The target is the anti-sigma factor antagonist from Mycobacteriaceae.

Target sequence: MSAPDSITATVTDHDGVAVLSIGGEIDLVTAPALEEAIGAVVAENPTALVIDLSGVEFLGSVGLKILAATYEKLGSSAEFGVVARGPATRRPIHLTGLDKTFPLYPTLDDALTGVRDDRLNR

Starting nanobody, numbered sequentially along the chain: EVQLVESGGGVVQPGGSLRLSCAASGFIFSTSNMSWVRQAPGKGPEWVSSIIRLIDFEMYADSVKGRFTISRDNSKNTLYLQMNSLRPEDTALYYCAKDASGSRNLERSSQGTLVTVSS

Predicted structure:
């Protein structure tokens, strides 16, 4: 079985904020690749993590679980935010109520501002 | 109208266990996110645990992971919190809330049930 080819994962640093940018479809087939990418970023002990879903075309329930698990794993050790605007990502996050769990931003710039402000305030 | 009634609190020694119940009515319990929140004397509310219903995911605050277990019984419209290995710092008024929120939705709309952990 070839590696899951339906997602891309790119990590960048924006003045101490780790940004994990994901593209493609997040489903049962691609979920392991997403978990691996998140695990690698979290292992570097960031003080803030943004997962940017702008390039995600489908966000299945397994992806929603992975986002919730990431929030739980980071706990009090890091600020966490998610970029989602399109109908494939924002709506399923809203329907589950996860937008009440972690901040949801329409753009990366908004997310960077938001997590930096939260980090400074505690 | 939404009604939430907590029970199962009491006085217990450190290391002991309690099981809290939250009887719910006035909404569709089986599809709702639910949370447990606690408030120690003189402190602000602290989120404890949530169920995210549509994805069947349970979350816990760091302070209670491995010791507390959230669960629900839809046939009884009842939410539970099994609390094991209790510590004095778990002493608080415990209440349940409709809508699952990590640290973002801590509104109390019920009486709660008091848990006191002391020797």
């Amino acid at each position: 079985m070839s590696a899951p080819d339906s997602i891309t994962a790119t990590v960048t640093d924006h003045d101490g904020v780790a940004v994990l940018s994901i593209g493609g479809e997040i489903d049962l087939v691609t979920a392991p690749a997403l978990e691996e990418a998140i695990g690698a970023v979290v292992a570097e002990n960031p003080t803030a993590l943004v997962i940017d879903l702008s390039g995600v075309e489908f966000l299945g329930s397994v992806g929603l679980k992975i986002l919730a698990a990431t929030y739980e794993k980071l706990g009090s050790s890091a600020e966490f935010g998610v970029v989602a605007r399109g109908p494939a990502t924002r709506r399923p996050i809203h329907l589950t109520g996860l937008d009440k769990t972690f901040p949801l931003y329409p753009t990366l710039d908004d997310a960077l501002t938001g997590v930096r402000d939260d980090r400074l305030n505690r | 109208e939404v009604q939430l009634v907590e029970s199962g609190g009491g006085v217990v020694q450190p290391g002991g266990s309690l099981r809290l119940s939250c009887a719910a009515s006035g909404f569709i319990f089986s599809t709702s996110n639910m949370s447990w929140v606690r408030q120690a004397p003189g402190k602000g509310p602290e989120w404890v645990s949530s169920i995210i219903r549509l994805i069947d995911f349970e979350m816990y605050a760091d302070s209670v992971k491995g010791r507390f277990t959230i669960s629900r019984d839809n046939s009884k419209n009842t939410l539970y919190l099994q609390m094991n290995s209790l510590r004095p710092e778990d002493t608080a008024l415990y209440y349940c809330a409709k809508d699952a929120s990590g640290s973002r939705n801590l509104e109390r709309s019920s009486q709660g049930t008091l848990v006191t952990v002391s020797s």

None of these binders was made or assayed, so every structure and every effect on binding is a prediction.

## Variant 1: N33Y

In the binder's first complementarity-determining region (CDR1), N33 formed a hydrogen bond to the backbone of target T96. Replacing it with tyrosine, N33Y, was expected to hurt binding badly. The variant could not be placed reliably on the target, so its contacts were unknown. Probably the short amide fitted a space close to the target backbone that could not take an aromatic ring. The starting design remained the baseline.

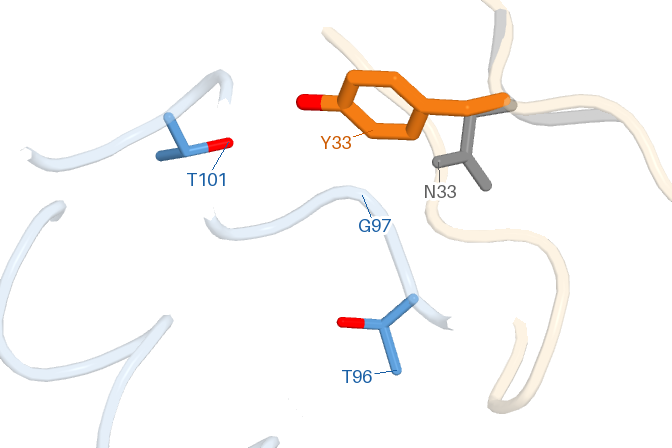
N33Y near target T96, G97 and T101, with the variant laid onto the baseline pose (old side chain gray, new one orange, target residues blue). Dashes in these pictures mark polar contacts in a single prediction; only those that persist from model to model count as bonds in the text.

## Variant 2: G102F

G102F added a phenyl ring in CDR3, where the glycine had only grazed target Y71 and T101. The mutation was expected to hurt and was dropped. The ring did rest against both residues, and the backbone of binder I55 gained a hydrogen bond to target K65, but the backbone of binder S103 lost its bond to Y71. Making room for the ring may have shifted the loop at a cost that the new packing did not repay.

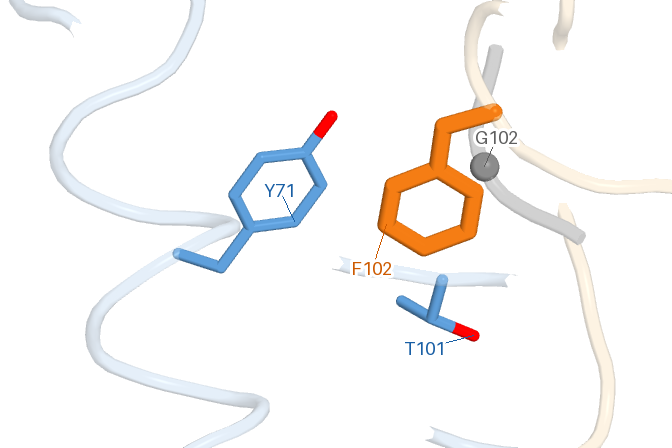
G102F beside target Y71 and T101.

## Variant 3: L54Y

L54, in CDR2, lay against target T96. Exchanging it for a larger, aromatic side chain, L54Y, was expected to hurt, so the leucine stayed. The tyrosine leaned on neighbouring target L95 instead, while binder R53 took up contact with T96. A compact aliphatic side chain apparently matched this helical patch better than a long, flat one.

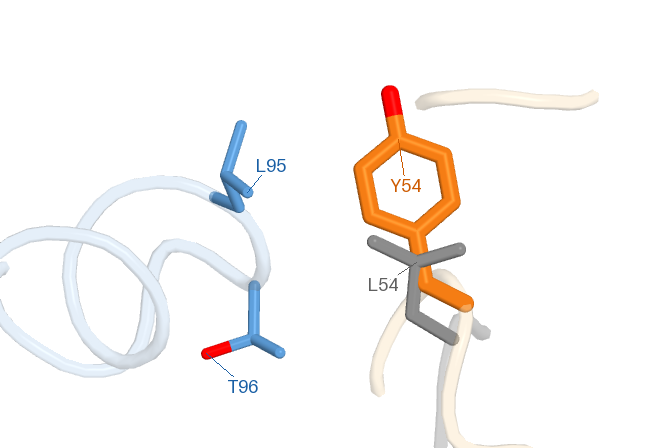
L54Y with target L95 and T96.

## Variant 4: L54W and I55L

Adjacent CDR2 residues changed together: L54W enlarged the leucine touching target T96, and I55L moved the branch point of the isoleucine lying on target L64 and K65. The pair was expected to hurt severely and was discarded. No trustworthy model of the complex emerged. Excess bulk at position 54 would agree with the tyrosine result, but the altered shape at position 55 could also have contributed.

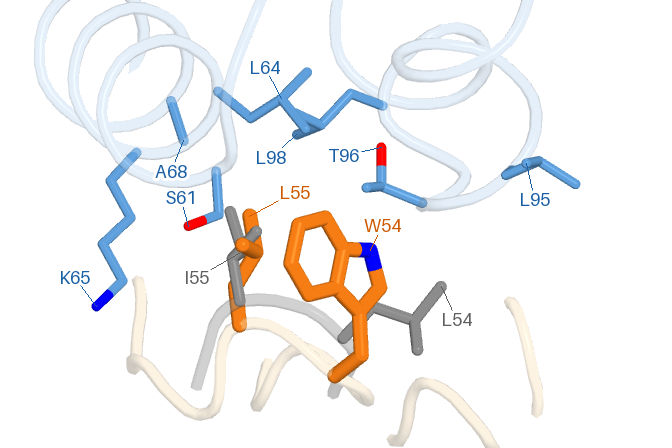
L54W and I55L, laid onto the baseline pose, among target S61, L64, K65, A68, L95, T96 and L98.

## Variant 5: G102F and S103R

This variant combined G102F with S103R in CDR3. The glycine had brushed target Y71 and T101, and the serine's backbone had bonded to Y71. Together the mutations were expected to help, and both entered the baseline.

Binder F102 now lay against target Y71, E72 and G75. Binder R103 formed a salt bridge with E79, on a target strand, and reached target D118, touching it and hydrogen-bonding to its backbone. Nearby, binder S101 gained packing and a hydrogen bond with Y71, and binder D99 settled against target K100. Since G102F alone had been unfavourable, the long, positive arginine probably anchored the loop in a position that suited the ring. S103R was not examined by itself.

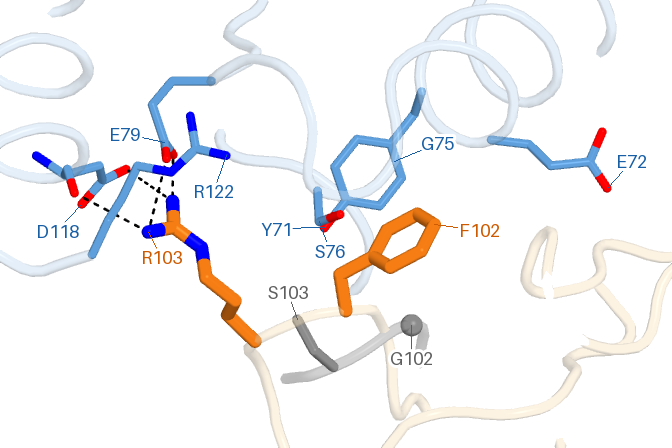
G102F and S103R with target Y71, E72, G75, S76, E79, D118 and R122.

## Variant 6: F57Y

The ring of F57 in CDR2 covered K65, A68 and A69 on a target helix. F57Y, which added only a hydroxyl, was expected to help. The tyrosine preserved that packing and also hydrogen-bonded to target E72. The likely benefit came from reaching a polar partner at the edge of the patch while keeping the ring over the small alanines. Y57 was carried forward.

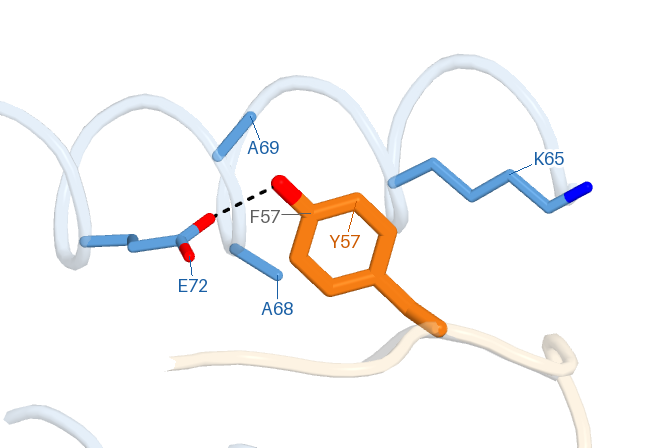
F57Y against target K65, A68, A69 and E72.

## Variant 7: R53A and E58T

R53A and E58T removed opposite charges from the CDR2 region. R53 had no lasting contact with the target, and E58 only skimmed target E72. The double mutation was expected to help, and it became the baseline.

A53 likewise found no steady partner, T58 remained at the fringe of E72, and binder M59 lost its packing against target T101, so the contacts did not explain the gain. Removing an acid near E72 may have eased repulsion, but neither mutation could be credited separately.

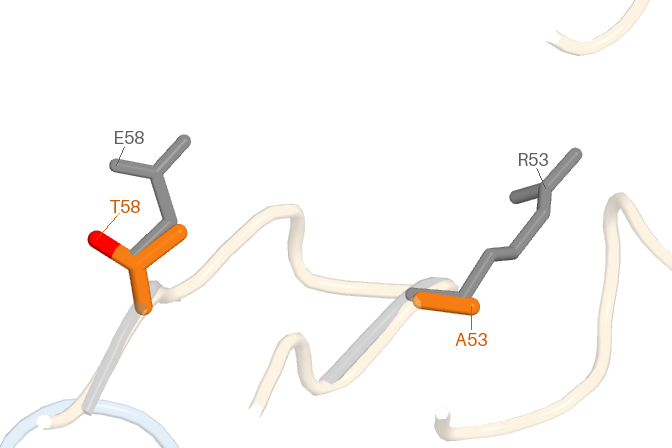
R53A and E58T, with no target residue near enough to be drawn.

## Variant 8: N33R and Y57L

N33R put a long cation in place of the amide bonded to the backbone of target T96. Y57L removed the ring that covered target K65, A68 and A69, along with its hydroxyl bond to E72. This combination was expected to hurt greatly, and the baseline stood. With no dependable binding pose, the causes could not be separated; crowding at position 33 and lost coverage at position 57 were both plausible.

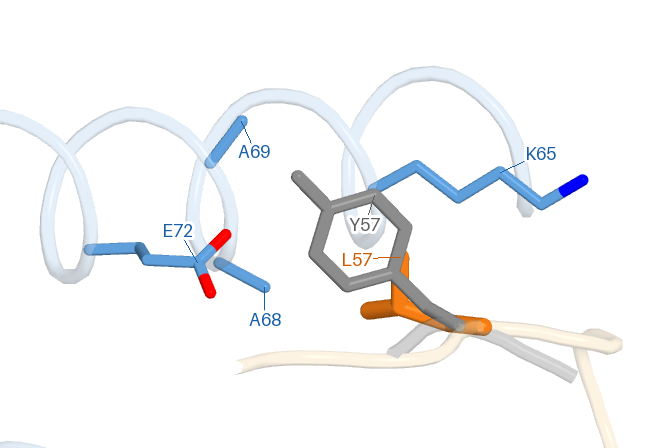
Y57L with target K65, A68, A69 and E72.

## Variant 9: R104D

In the baseline, R104 of CDR3 hydrogen-bonded to the backbone of target D99 and F102. Reversing its charge with R104D was expected to hurt badly, and the arginine was retained. The aspartate scarcely reached target K100. Binder S101 also lost its hold on target Y71, bonding to the backbone of K100 instead. Arginine can donate hydrogen bonds to backbone carbonyls from a long reach, and a short acid presumably could not hold the loop in the same way.

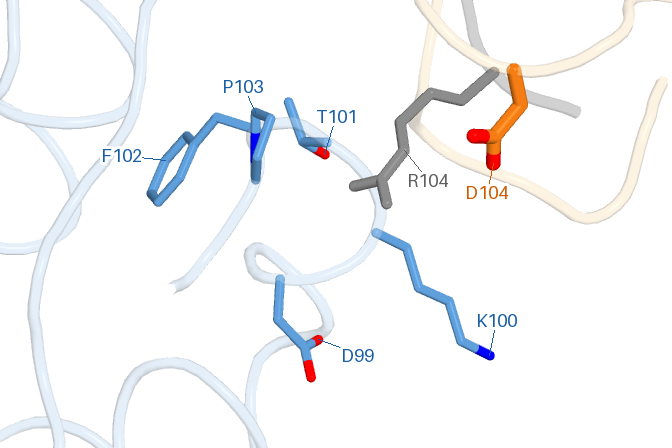
R104D beside target D99, K100, T101, F102 and P103.

## Variant 10: D99W and R103Q

D99W and R103Q each neutralized a CDR3 charge. Binder D99 had formed a salt bridge with target K100, while binder R103 paired with target E79 and lay against the like-charged R122. The variant was expected to hurt substantially and was set aside.

W99 still touched K100 but could not pair with its charge, and Q103 made only glancing contact with the same lysine. Binder S101 lost its grip on target Y71 and the T101 backbone. New packing of binder I52 on target T96, and of binder L54 on target L95, evidently did not compensate. The lost salt bridges were the likely cause, in unknown shares.

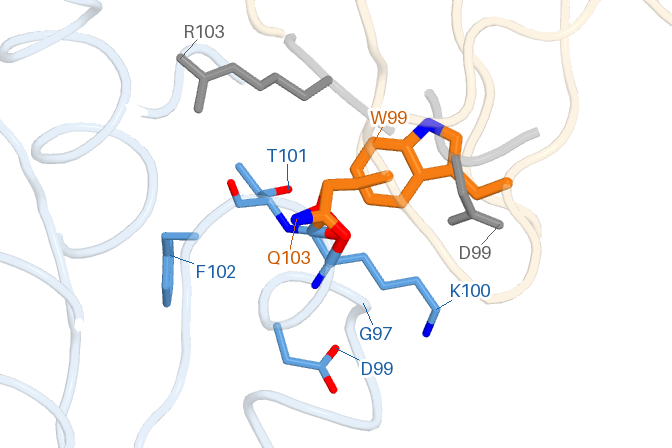
D99W and R103Q near target G97, D99, K100, T101 and F102, with the baseline binder laid onto the new pose.

## Variant 11: I28T and T58I

I28T made a CDR1 residue with no steady target contact more polar, and T58I made a residue at the fringe of target E72 more hydrophobic. They were expected neither to help nor to hurt appreciably, and were not adopted. Both new residues stayed as detached as the old, although binder N105 gained a hydrogen bond to the backbone of target K100. These peripheral positions seemed tolerant of such exchanges.

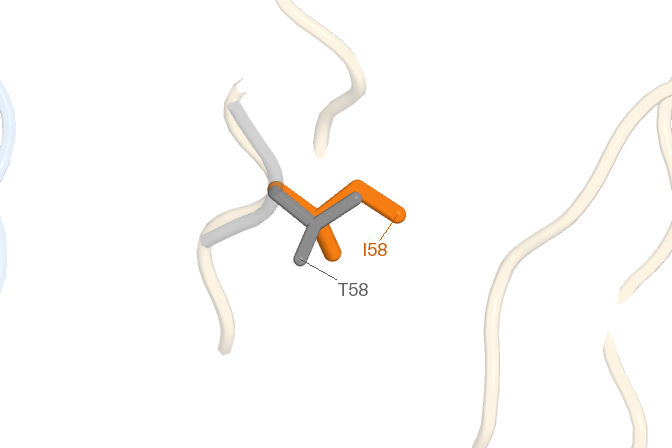
T58I, with no target residue close enough to show.

## Variant 12: N33Y and Y57V

Here N33Y, at the hydrogen bond to the target T96 backbone, was paired with Y57V, at the contact with target K65, A68, A69 and E72. The two were expected to hurt severely, leaving the baseline unchanged. No convincing arrangement of the complex was found. N33Y alone had done the same to the starting design, so this result said little about the valine.

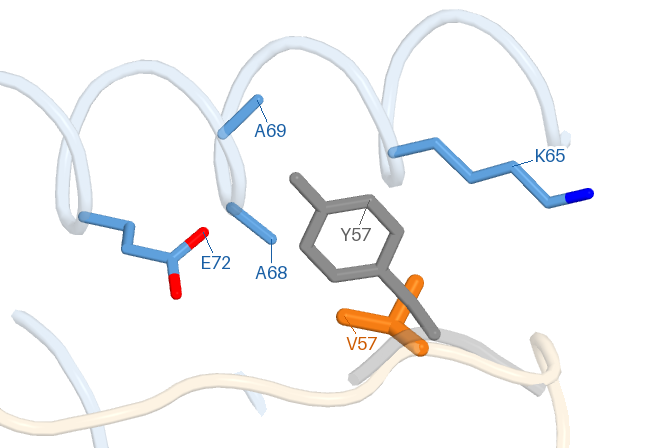
Y57V near target K65, A68, A69 and E72.

## Variant 13: R104N

R104N substituted a neutral amide for the arginine that bonded to the backbone of target D99 and F102. It was expected to hurt and was not kept. The asparagine merely brushed target K100 and T101, and binder S101 lost its hydrogen bond to target Y71, though binder F102 gained contact with target S76. Like aspartate, asparagine was probably too short. Its milder penalty suggested that negative charge had been an additional burden at this position.

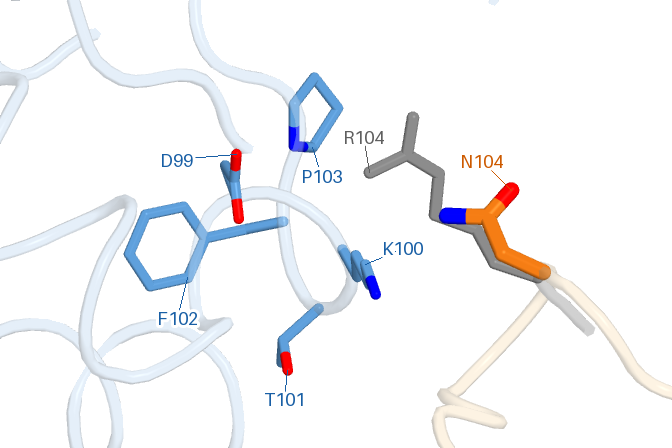
R104N with target D99, K100, T101, F102 and P103.

## Variant 14: S101R

S101 of CDR3 sat against target Y71 and T101, hydrogen-bonding to the former and to the backbone of the latter. An arginine here, S101R, was expected to hurt a great deal, so the serine remained. R101 found no stable partner, binder F102 lost contact with target G75, and binder R103 lost its salt bridge to target E79. The site probably had room only for a small residue, so that a large one displaced its neighbours too.

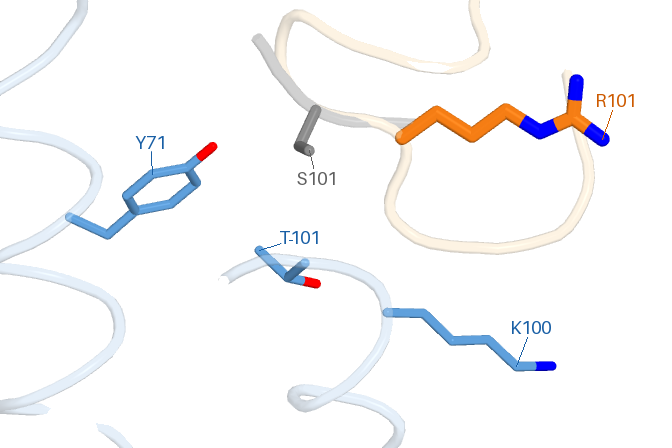
S101R beside target Y71, K100 and T101.

## Variant 15: Y57V

Y57V by itself replaced the tyrosine that spanned target K65, A68 and A69 and bonded to E72. The single mutation was expected to hurt badly and was rejected. Valine kept only the contact with K65. Its short, branched side chain apparently could not cover the helix face as phenylalanine and tyrosine had, and it offered E72 no hydrogen bond.

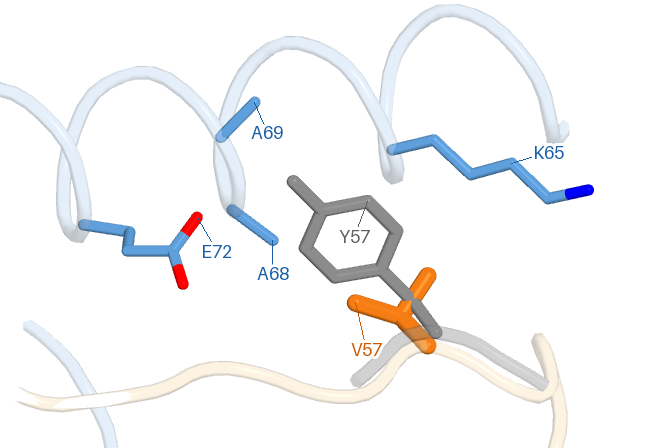
Y57V with target K65, A68, A69 and E72.

## Variant 16: I52Y and D99W

I52Y changed the CDR2 residue resting on target L98, and D99W changed the CDR3 residue paired with target K100. Introducing both aromatics was expected to hurt greatly, and neither was retained. The binder had no reliable modelled position. Crowding near L98 and loss of the salt bridge were possible reasons, but neither mutation was examined alone.

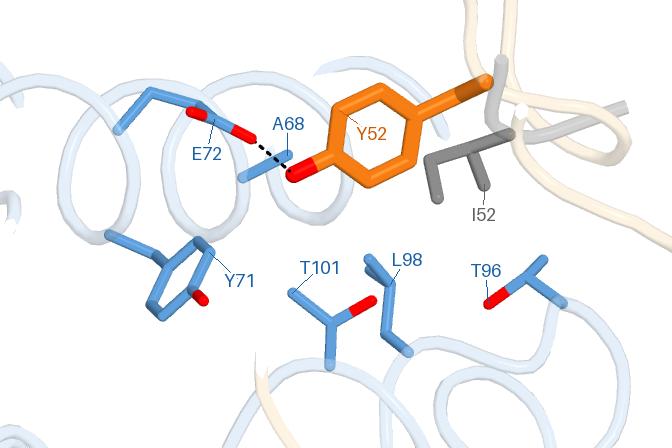
I52Y among target A68, Y71, E72, T96, L98 and T101.

## The final design

The best design was variant 7, carrying R53A, F57Y, E58T, G102F and S103R. It was predicted to bind far better than the start, and its interface was modelled with confidence.

Final sequence: EVQLVESGGGVVQPGGSLRLSCAASGFIFSTSNMSWVRQAPGKGPEWVSSIIALIDYTMYADSVKGRFTISRDNSKNTLYLQMNSLRPEDTALYYCAKDASFRRNLERSSQGTLVTVSS

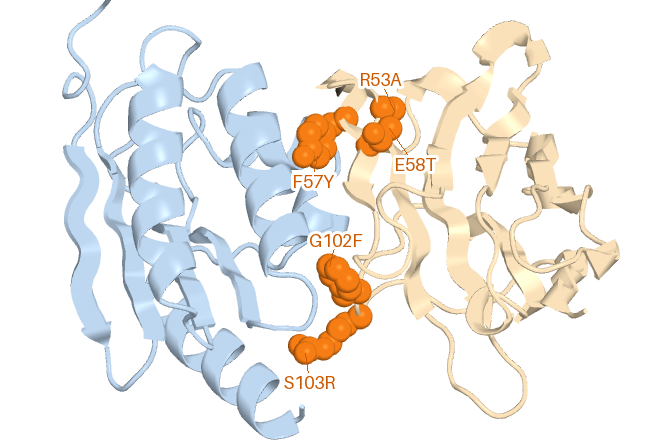
The final complex, with the target pale blue, the binder pale orange and side chains that differ from the start as orange spheres.

In CDR2, the predictions favoured a fitted hydrophobic surface: aliphatic I52, L54 and I55 against target L98, T96, L64 and K65, and an aromatic ring at position 57 over target A68 and A69. Tyrosine served best there, reaching target E72, which binder M59, Y60 and K65 also engaged. In CDR1, they favoured the small amide of N33 against the target T96 backbone.

In CDR3, they favoured an acid at position 99 for target K100, a small polar residue at 101 for target Y71, and arginines at 103 and 104 for target E79 and the target backbone, respectively. Phenylalanine at binder position 102 was favoured only in the company of R103.

The changes to avoid, by these predictions, were bulky replacements at binder positions 33, 54 and 101, loss of the ring at 57, and shortening of R104, especially to an acid. Aromatics at 52 and 99 and glutamine at 103 were also suspect, though each was seen only alongside another mutation.